The target is a C-type lysozyme inhibitor domain-containing protein from Pseudomonas, possibly just one domain of it. The binder is a nanobody (VHH) of 119 residues.

Target sequence: MRTLIAVSLASLLAGCSHWPSTAQTPWTRWSCDNGTRLDWRYADGSQDSVEIRLGADAAPQRLKKEPSTFGSTYSDGVLTFNDKGSEGLVYRVADDELLAHGCRAP

Starting binder: DVQLVESGGGLVQAGGSLRLSCAASGFTFSKYYLYWGRQAPGKGREWVSGISTHGRNTAYAKSVKGRFTISRDNAKNTLYLQMNNLKPEDTALYYCARLDLRNPGEEYWGQGTQVTVSS

Co-folded model of the target and the binder:
């Protein structure tokens, strides 16, 4: 907060001024064949990791990029998200349960 | 030699039922997500229903939910689609498919079985 000022004051110290606000990377929102909604976004300004959530109220999970023979694949060992350009999917690794399928921009 | 062979299609009146089967060979059936798709004349392919490797999680396209039921028998390497309350817009070539979740660019499809629903 606050920093507005600092626009001015900020400055003081270093004060530091930045400012923020918290600018957040916007969520990419995809609809899936089973009615699930998949939100995802790049996590840190690079394409090496994403955050995903299945539904707007779910806590985001951060997944790291892994080698893929088709499209882009991200995983944390528990969930895997694959984006093959025209659509995406999410599955749980331990039992290969498909949590979201045919996900694409509305 | 992955093979998926569909059967059980045919001609049926609107409101009727059919049960499709997909016999699989050439791979470890229980390790793969499976789904049914369909293609009506002059239209693109449509995903219809999918089922998890253990059979406990299923998903359906909005147009068939409540009317179709997917199931699998891992001991018989067979995938099923029970289709109830069929409508003329369900007329299509129905095919089963195997999806490798860890390499999803590699999908295998059967040749399909024709379902024709007369009004």
């Amino acid at each position: 907060m606050r920093t507005l000022i600092a626009v001015s004051l900020a400055s003081l110290l270093a004060g530091c001024s930045h400012w923020p606000s918290t600018a957040q990377t916007p969520w990419t929102r995809w609809s899936c064949d089973n009615g699930t909604r998949l939100d995802w976004r790049y996590a840190d300004g690079s394409q090496d990791s994403v955050e995903i959530r299945l539904g707007a109220d779910a806590a985001p999970q951060r997944l790291k990029k892994e080698p893929s023979t088709f499209g882009s694949t991200y995983s944390d060992g528990v969930l895997t998200f694959n984006d093959k350009g025209s659509e995406g999917l999410v599955y749980r690794v331990a039992d290969d349960e498909l949590l979201a399928h045919g996900c694409r921009a509305p | 030699d992955v093979q998926l062979v569909e059967s059980g299609g045919g001609l049926v009146q609107a409101g009727g039922s059919l049960r499709l089967s997909c016999a699989a060979s050439g791979f470890t059936f229980s390790k793969y997500y499976l789904y049914w798709g369909r293609q009506a004349p002059g239209k693109g392919r449509e995903w219809v229903s999918g089922i998890s490797t253990h059979g406990r999680n299923t998903a359906y396209a909005k147009s068939v939910k409540g009317r179709f039921t997917i199931s699998r028998d891992n001991a018989k390497n067979t995938l099923y689609l029970q289709m109830n309350n069929l409508k003329p817009e369900d007329t299509a070539l129905y095919y089963c498919a195997r999806l490798d979740l860890r390499n999803p660019g590699e999908e295998y499809w059967g040749q399909g079985t024709q379902v024709t629903v007369s009004s």

The site spans strands and loops. The target's strands supply T73, N82, L89, Y91, D96, E97 and L98, and its loops add D33, S68, T69, F70, K84, E87, V93, D95 and H101. Numbering runs sequentially along each chain, without an antibody scheme.

All structures and outcomes here are computed predictions of the interface, not measurements. Each variant adds binder edits to the reference, the best design so far, and is compared with it.

The first variant is Y33N+L101F, in CDR1 and CDR3. The starting binder has no reliable placement on the target, so the old contacts are unknown. On this prediction, the pair would make binding weaker. The variant cannot be placed reliably either, leaving no contacts to explain the drop.

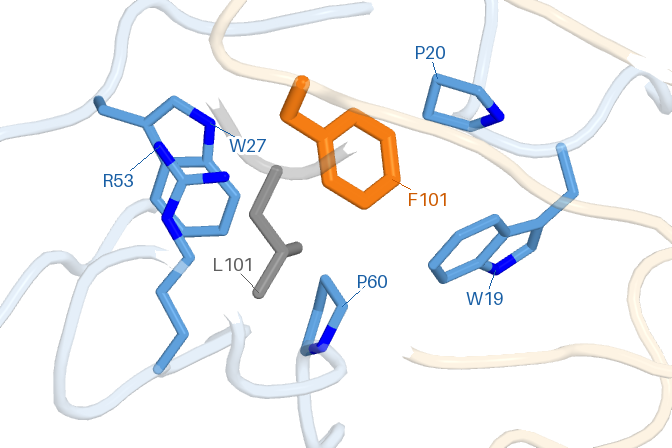
Binder edit L101F near target W19, W27 and R53, with the old binder laid onto the new pose, the old side chain gray, the new one orange and target residues blue. Here and below, any dashes link polar atoms that lie close in one sampled model; only those that persist from model to model count as bonds in the text.

S52G+P104G puts glycines into CDR2 and CDR3, again at positions with unknown contacts. Incorporating them is predicted to boost affinity greatly, and this becomes the reference. The binder now has a credible pose, with G104 grazing target S68, F70, T73, N82 and K84 and G52 making no lasting contact. Trading rigid proline for glycine may let CDR3 settle against the target, though the two edits are not tested separately.

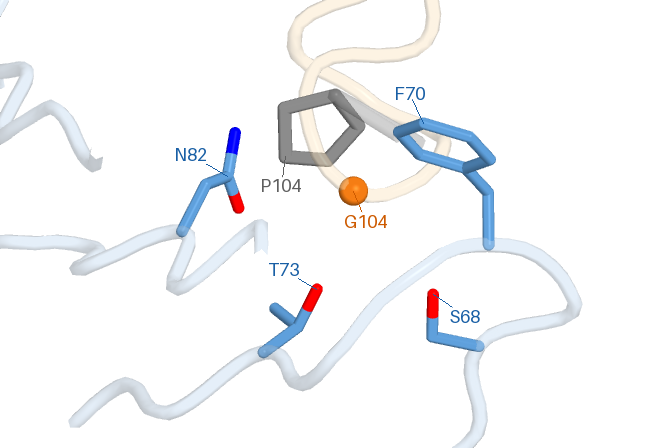
P104G beside target S68, F70, T73 and N82, with the old binder laid onto the new pose.

L101Y+E106I changes two CDR3 residues. Binder L101 rests against target L89, Y91 and D96, with backbone hydrogen bonds to N82 and Y91, while binder E106 lies against target F70. Introducing the pair is expected to lower binding sharply. The pose becomes uncertain, perhaps because tyrosine is too bulky for the leucine's place or isoleucine poorly replaces the flexible, charged glutamate.

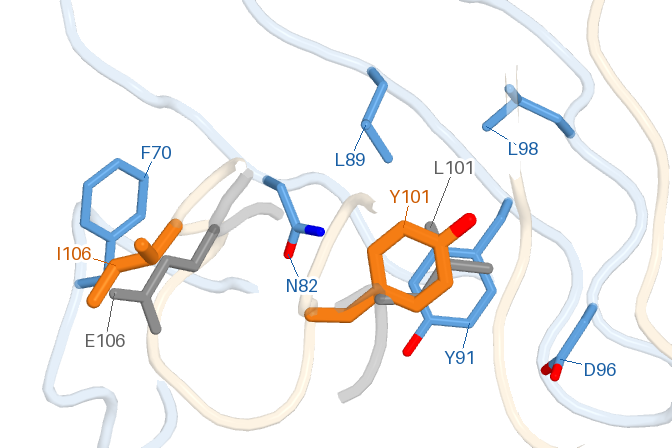
L101Y+E106I laid onto the earlier pose, with target F70, N82, L89 and Y91.

In L99Y+N103T, also in CDR3, the old leucine touches target L89 and the old asparagine hydrogen-bonds to target T69. The variant's modelled grip is far looser than before, and no dependable pose emerges. The ring may crowd the interface, or the shorter threonine may miss the hydrogen bond.

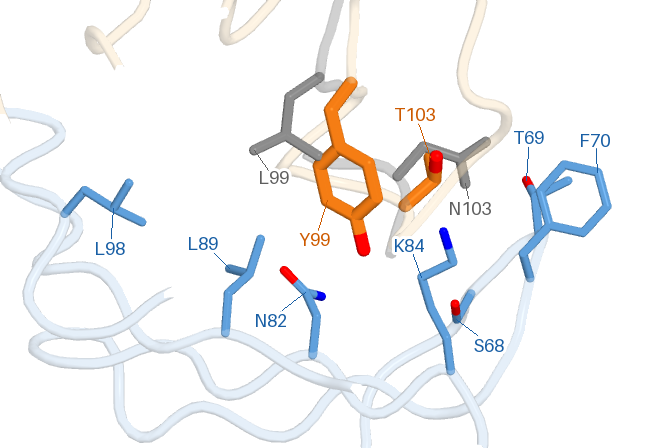
L99Y+N103T with target T69, F70, L89 and L98.

L99T+R102S replaces the same leucine along with an arginine that lies along target Y91, hydrogen-bonds to the V93 backbone and forms a salt bridge with D96. With these edits in place, the binder is predicted to fall far short of the reference. Its placement is unresolved. Two small polar side chains probably give up both hydrophobic contact and charge pairing.

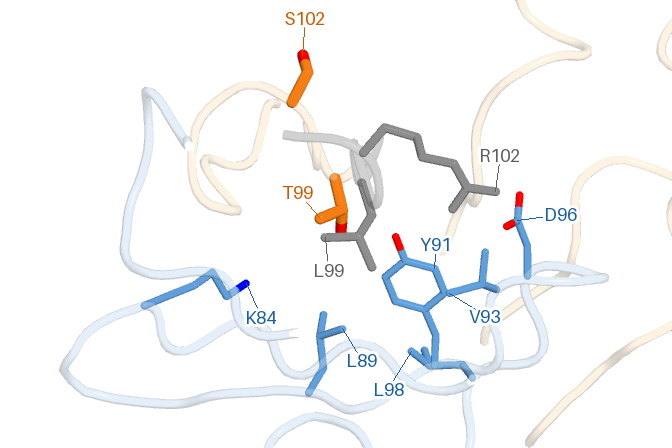
L99T+R102S laid onto the earlier pose, with target L89, Y91, V93 and D96.

G104L+E106I alters the glycine that skims target T73 and N82 and the glutamate beside target F70. This sequence is computed to bind far more loosely, with no trustworthy pose. A plausible cause is that CDR3 runs too close to the target at position 104 to fit a leucine, although E106I may contribute.

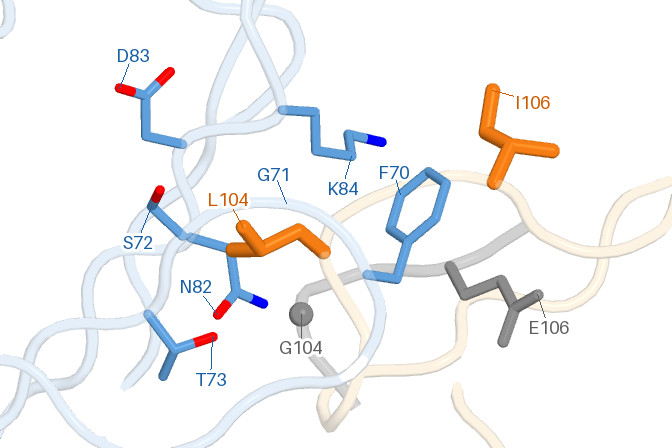
G104L+E106I laid onto the earlier pose, with target F70, T73, N82 and K84.

G104H+E106Y puts rings at the same two positions, both next to target F70. On this prediction, binding would be much weaker. The binder again has no clear placement, which would fit crowding at this end of CDR3.

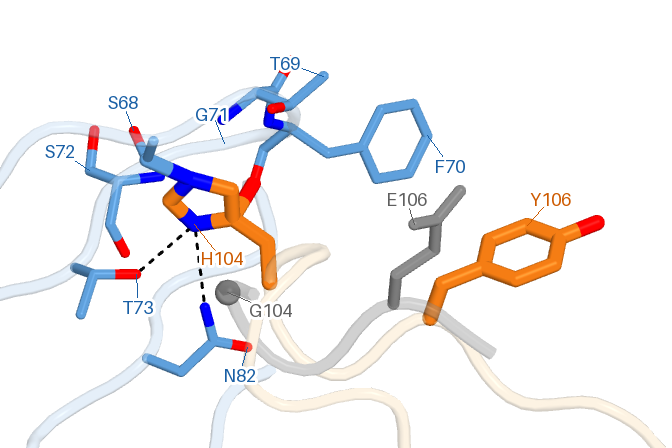
G104H+E106Y with target T69, F70, T73 and N82.

In N57H+G105D, the old CDR2 asparagine touches target E97, and the CDR3 glycine hydrogen-bonds through its backbone to target K84. Incorporating the pair is predicted to reduce affinity greatly, and the pose is no longer defined. Aspartate might seem a good partner for a lysine, but the loop may need a backbone shape that glycine adopts more easily. The histidine's share is unknown.

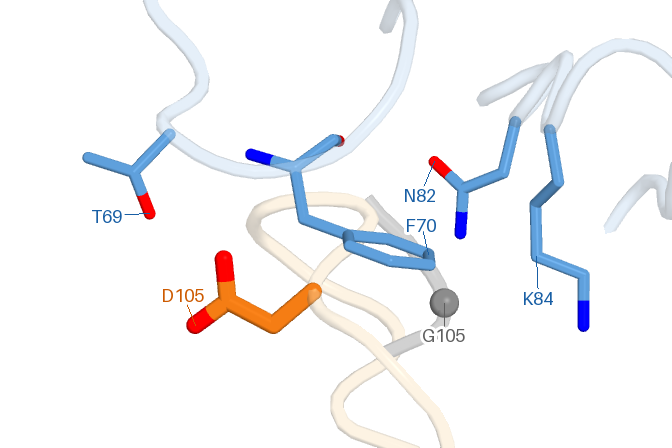
G105D laid onto the earlier pose, with target T69, F70, N82 and K84.

L34M+G52S edits CDR1 and returns position 52 to serine. Neither old residue has a persistent target contact. Introducing the pair is expected to raise binding, and it becomes the reference. M34 has no steady contact either, while S52 brushes target D95 and D96. Elsewhere, binder N57 gains a hydrogen bond to target D95 and the G104 backbone gains one to target T73, while binder R102 loses its bond to the target V93 backbone. The benefit may be indirect, through how the loops sit.

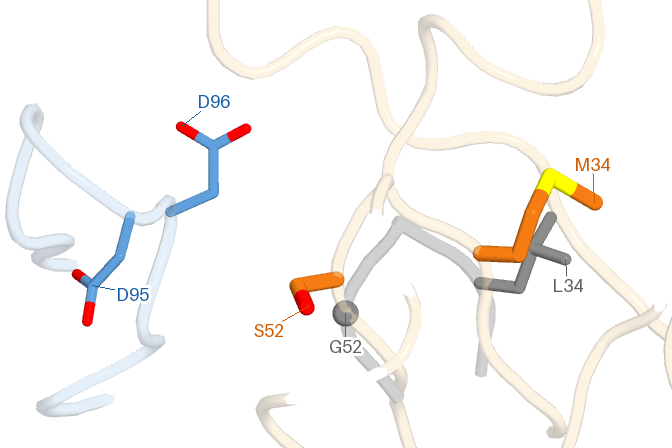
L34M+G52S with target D95 and D96.

Y33F+N57S changes a tyrosine resting on target L98 and an asparagine that now hydrogen-bonds to both the backbone and side chain of target D95. The predicted grip is much looser than before. F33 still meets target L98, but S57 touches target E97 and lacks the D95 bonds. Either those bonds or the tyrosine hydroxyl could account for the loss.

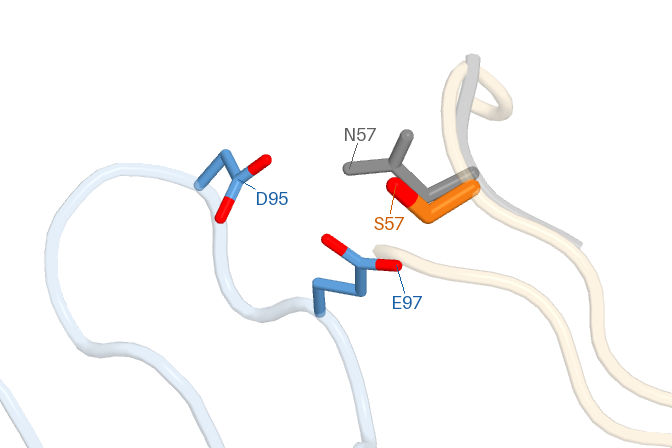
N57S with target D95 and E97.

T53S+N57V replaces that same D95-bonded asparagine, plus a CDR2 threonine in light contact with target D96. With both in place, the binder is predicted to outperform the reference and takes over that role. S53 keeps the light contact, and V57 sits against target D95 and E97. Hydrogen bonds from position 57 thus appear dispensable, perhaps because a compact, branched side chain compensates by fitting against the carbon atoms of these acids. T53S may share the credit.

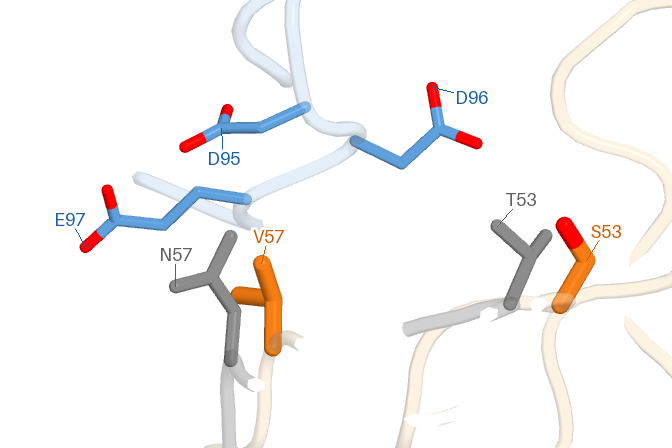
T53S+N57V with target D95, D96 and E97.

Y33L+V57L substitutes leucine for the tyrosine on target L98 and the valine on target D95 and E97. This sequence is computed to bind more loosely. Both leucines keep those partners, and binder framework residue W47 gains a backbone hydrogen bond to target D33 and contacts with target L98 and G102. The contacts do not explain the decline.

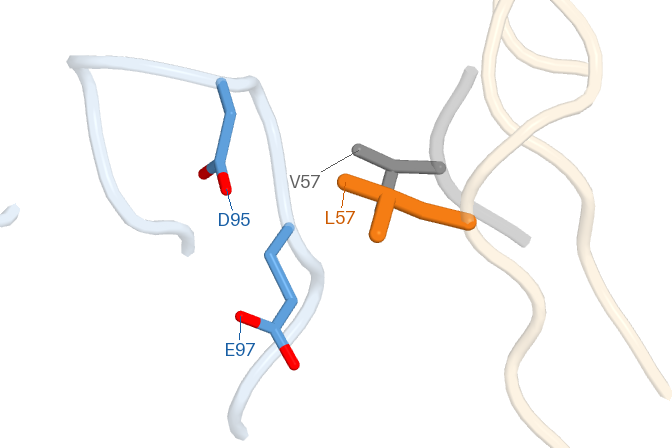
V57L with target D95 and E97.

In L99F+R102Y, the old leucine now touches target L89 and L98, and the old arginine lies against target Y91, hydrogen-bonds to it and pairs with D96. On this prediction, the edits would make binding far weaker. No convincing pose remains. Tyrosine cannot supply the salt bridge, and phenylalanine may be too large at position 99.

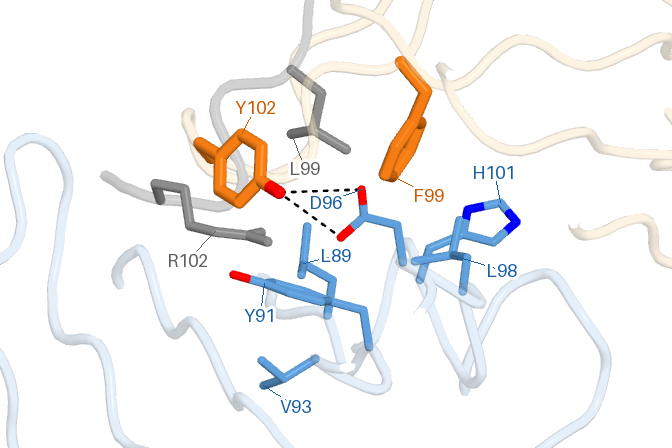
L99F+R102Y with target L89, Y91, D96 and L98.

Y33W+V57R enlarges the tyrosine beside target L98 and the valine beside target D95 and E97. Incorporating both is predicted to cut affinity steeply. Yet W33 keeps its contact and hydrogen-bonds to the target D96 backbone, and R57 forms salt bridges with target D95 and E97. R57 also comes near the like-charged target R92, and binder R102 trades its hydrogen bond to target Y91 for one to the V93 backbone. Repulsion, bulk or that shift may outweigh the new bonds.

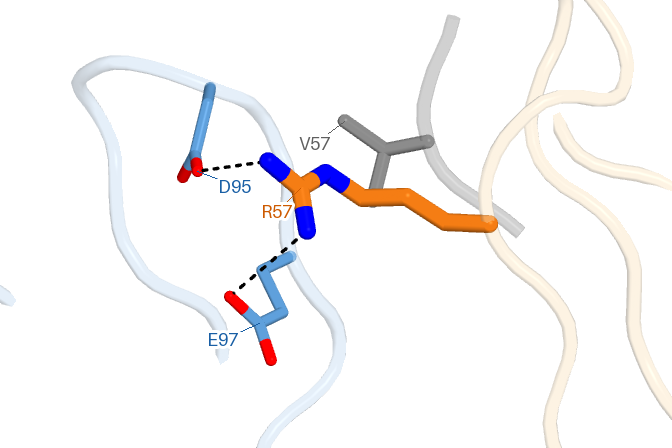
V57R with target D95 and E97.

L101F+E106S revisits the leucine held against target N82, L89, Y91 and D96 and the glutamate on target F70. Introducing the pair is expected to lower binding greatly. S106 still touches target F70. F101 meets target L89, Y91, D96 and now L98, but lacks the backbone hydrogen bonds, and binder R102 loses its bond to target Y91. The ring may push the loop out of position.

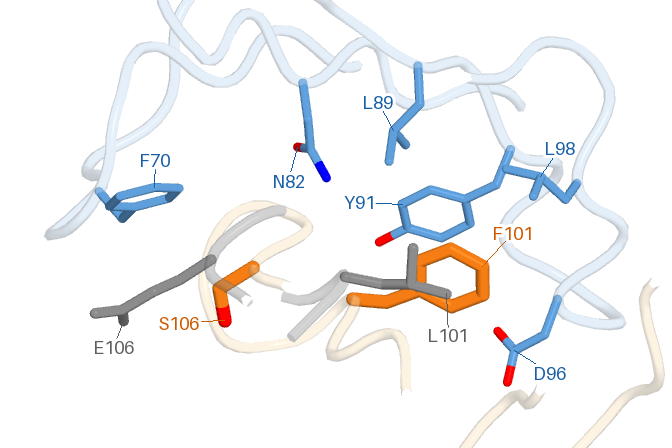
L101F+E106S with target F70, N82, L89, Y91, D96 and L98.

In S52R+E106V, the old serine only brushes target D95 and D96, and the glutamate lies on target F70. The modelled grip is looser than before. V106 keeps its contact, while R52 forms salt bridges with target D95 and E97 and hydrogen-bonds to the D95 backbone. Binder T58 reaches target L98, but binder V57 loses both acids, and R102 again switches its hydrogen bond from target Y91 to V93. The new arginine seems to displace useful contacts, though E106V may also cost something.

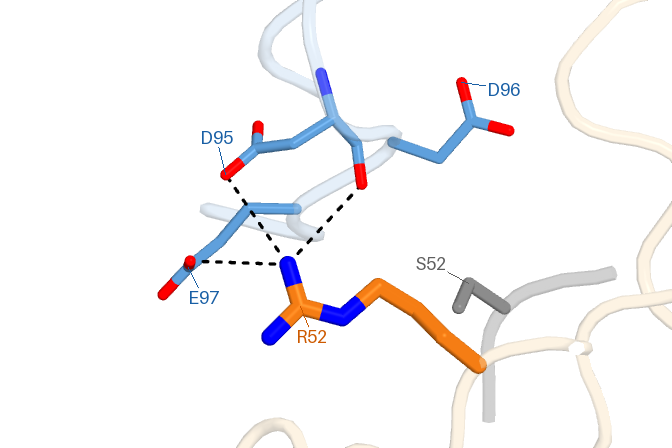
S52R with target D95, D96 and E97.

H54K+L99I changes a CDR2 histidine with no regular target contact and the leucine on target L89 and L98. With these in place, the binder roughly matches the reference in predicted binding, and neither edit is carried forward. K54 finds no stable partner, and I99 keeps only target L89. Binder R45 gains a salt bridge with target E87 and binder E107 meets target H101, which may offset the lost contact.

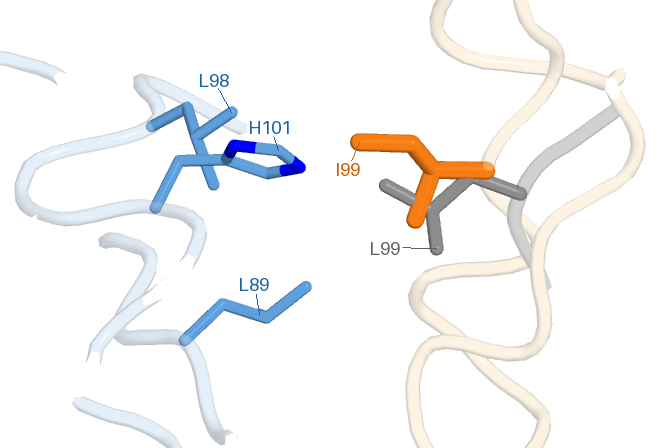
L99I with target L89, L98 and H101.

F29L+G104L replaces a CDR1 phenylalanine with no sustained target contact and the glycine whose backbone bonds to target T73. This sequence is computed to bind much more loosely. L104 touches target F70 and N82, but the T73 bond is gone. The binder also loses the hydrogen bonds from its L101 backbone to target Y91 and from N103 to target T69, and the E106 contact with target F70. A large side chain at 104 probably pries CDR3 away.

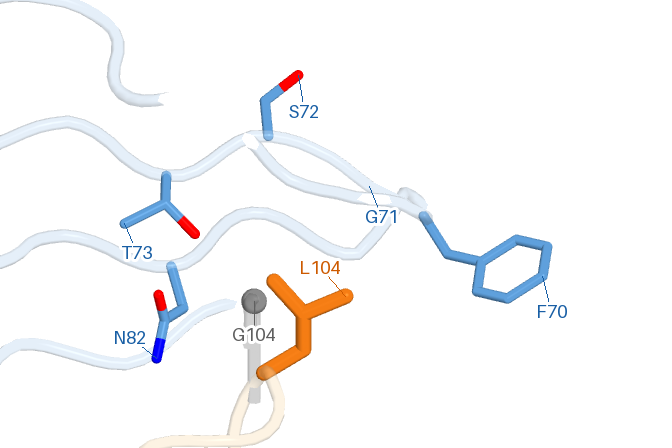
G104L with target F70, T73 and N82.

The best design overall carries L34M+T53S+N57V+P104G. It is predicted to bind far better than the start, with moderate confidence in the modelled interface.

Final binder: DVQLVESGGGLVQAGGSLRLSCAASGFTFSKYYMYWGRQAPGKGREWVSGISSHGRVTAYAKSVKGRFTISRDNAKNTLYLQMNNLKPEDTALYYCARLDLRNGGEEYWGQGTQVTVSS

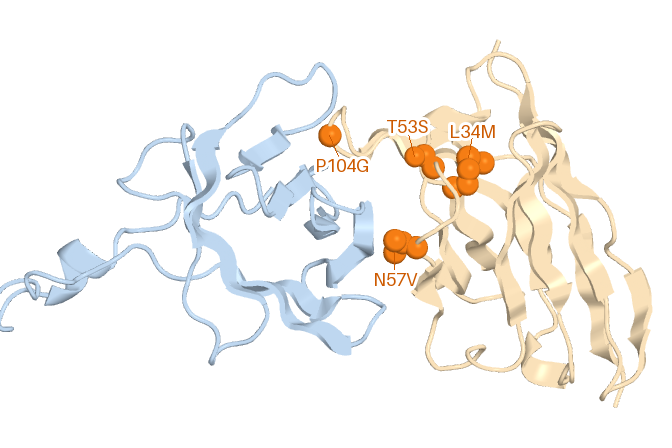
The whole final complex, with the target pale blue, the binder pale orange and side chains that differ from the start as orange spheres.

The predictions favor a binder whose CDR3 lies close against the target. They prefer an aliphatic residue at 99 (leucine, or about equally isoleucine) against target L89, and leucine at 101 against target L89 and Y91, with its backbone bonded to N82 and Y91. Arginine at 102 pairs with target D96 and bonds to Y91, and asparagine at 103 bonds to target T69. Glycines at 104 and 105 bring the backbone to target T73 and K84. Binder E106 rests on target F70, and E107 pairs with target K84 despite the nearby acid E87. Around this core, the favored design has tyrosine at 33 on target L98, tryptophan at 47 on target H101, small serines at 52 and 53, and valine at 57 against target D95 and E97.

Because the edits come in pairs, preferences at single positions remain inferences. The predictions disfavor proline or bulky residues at 104, aromatic rings at 99 and 101, replacement of Y33, R102 or E106, and arginine at 52 or 57, even where it adds salt bridges to the target's acidic patch.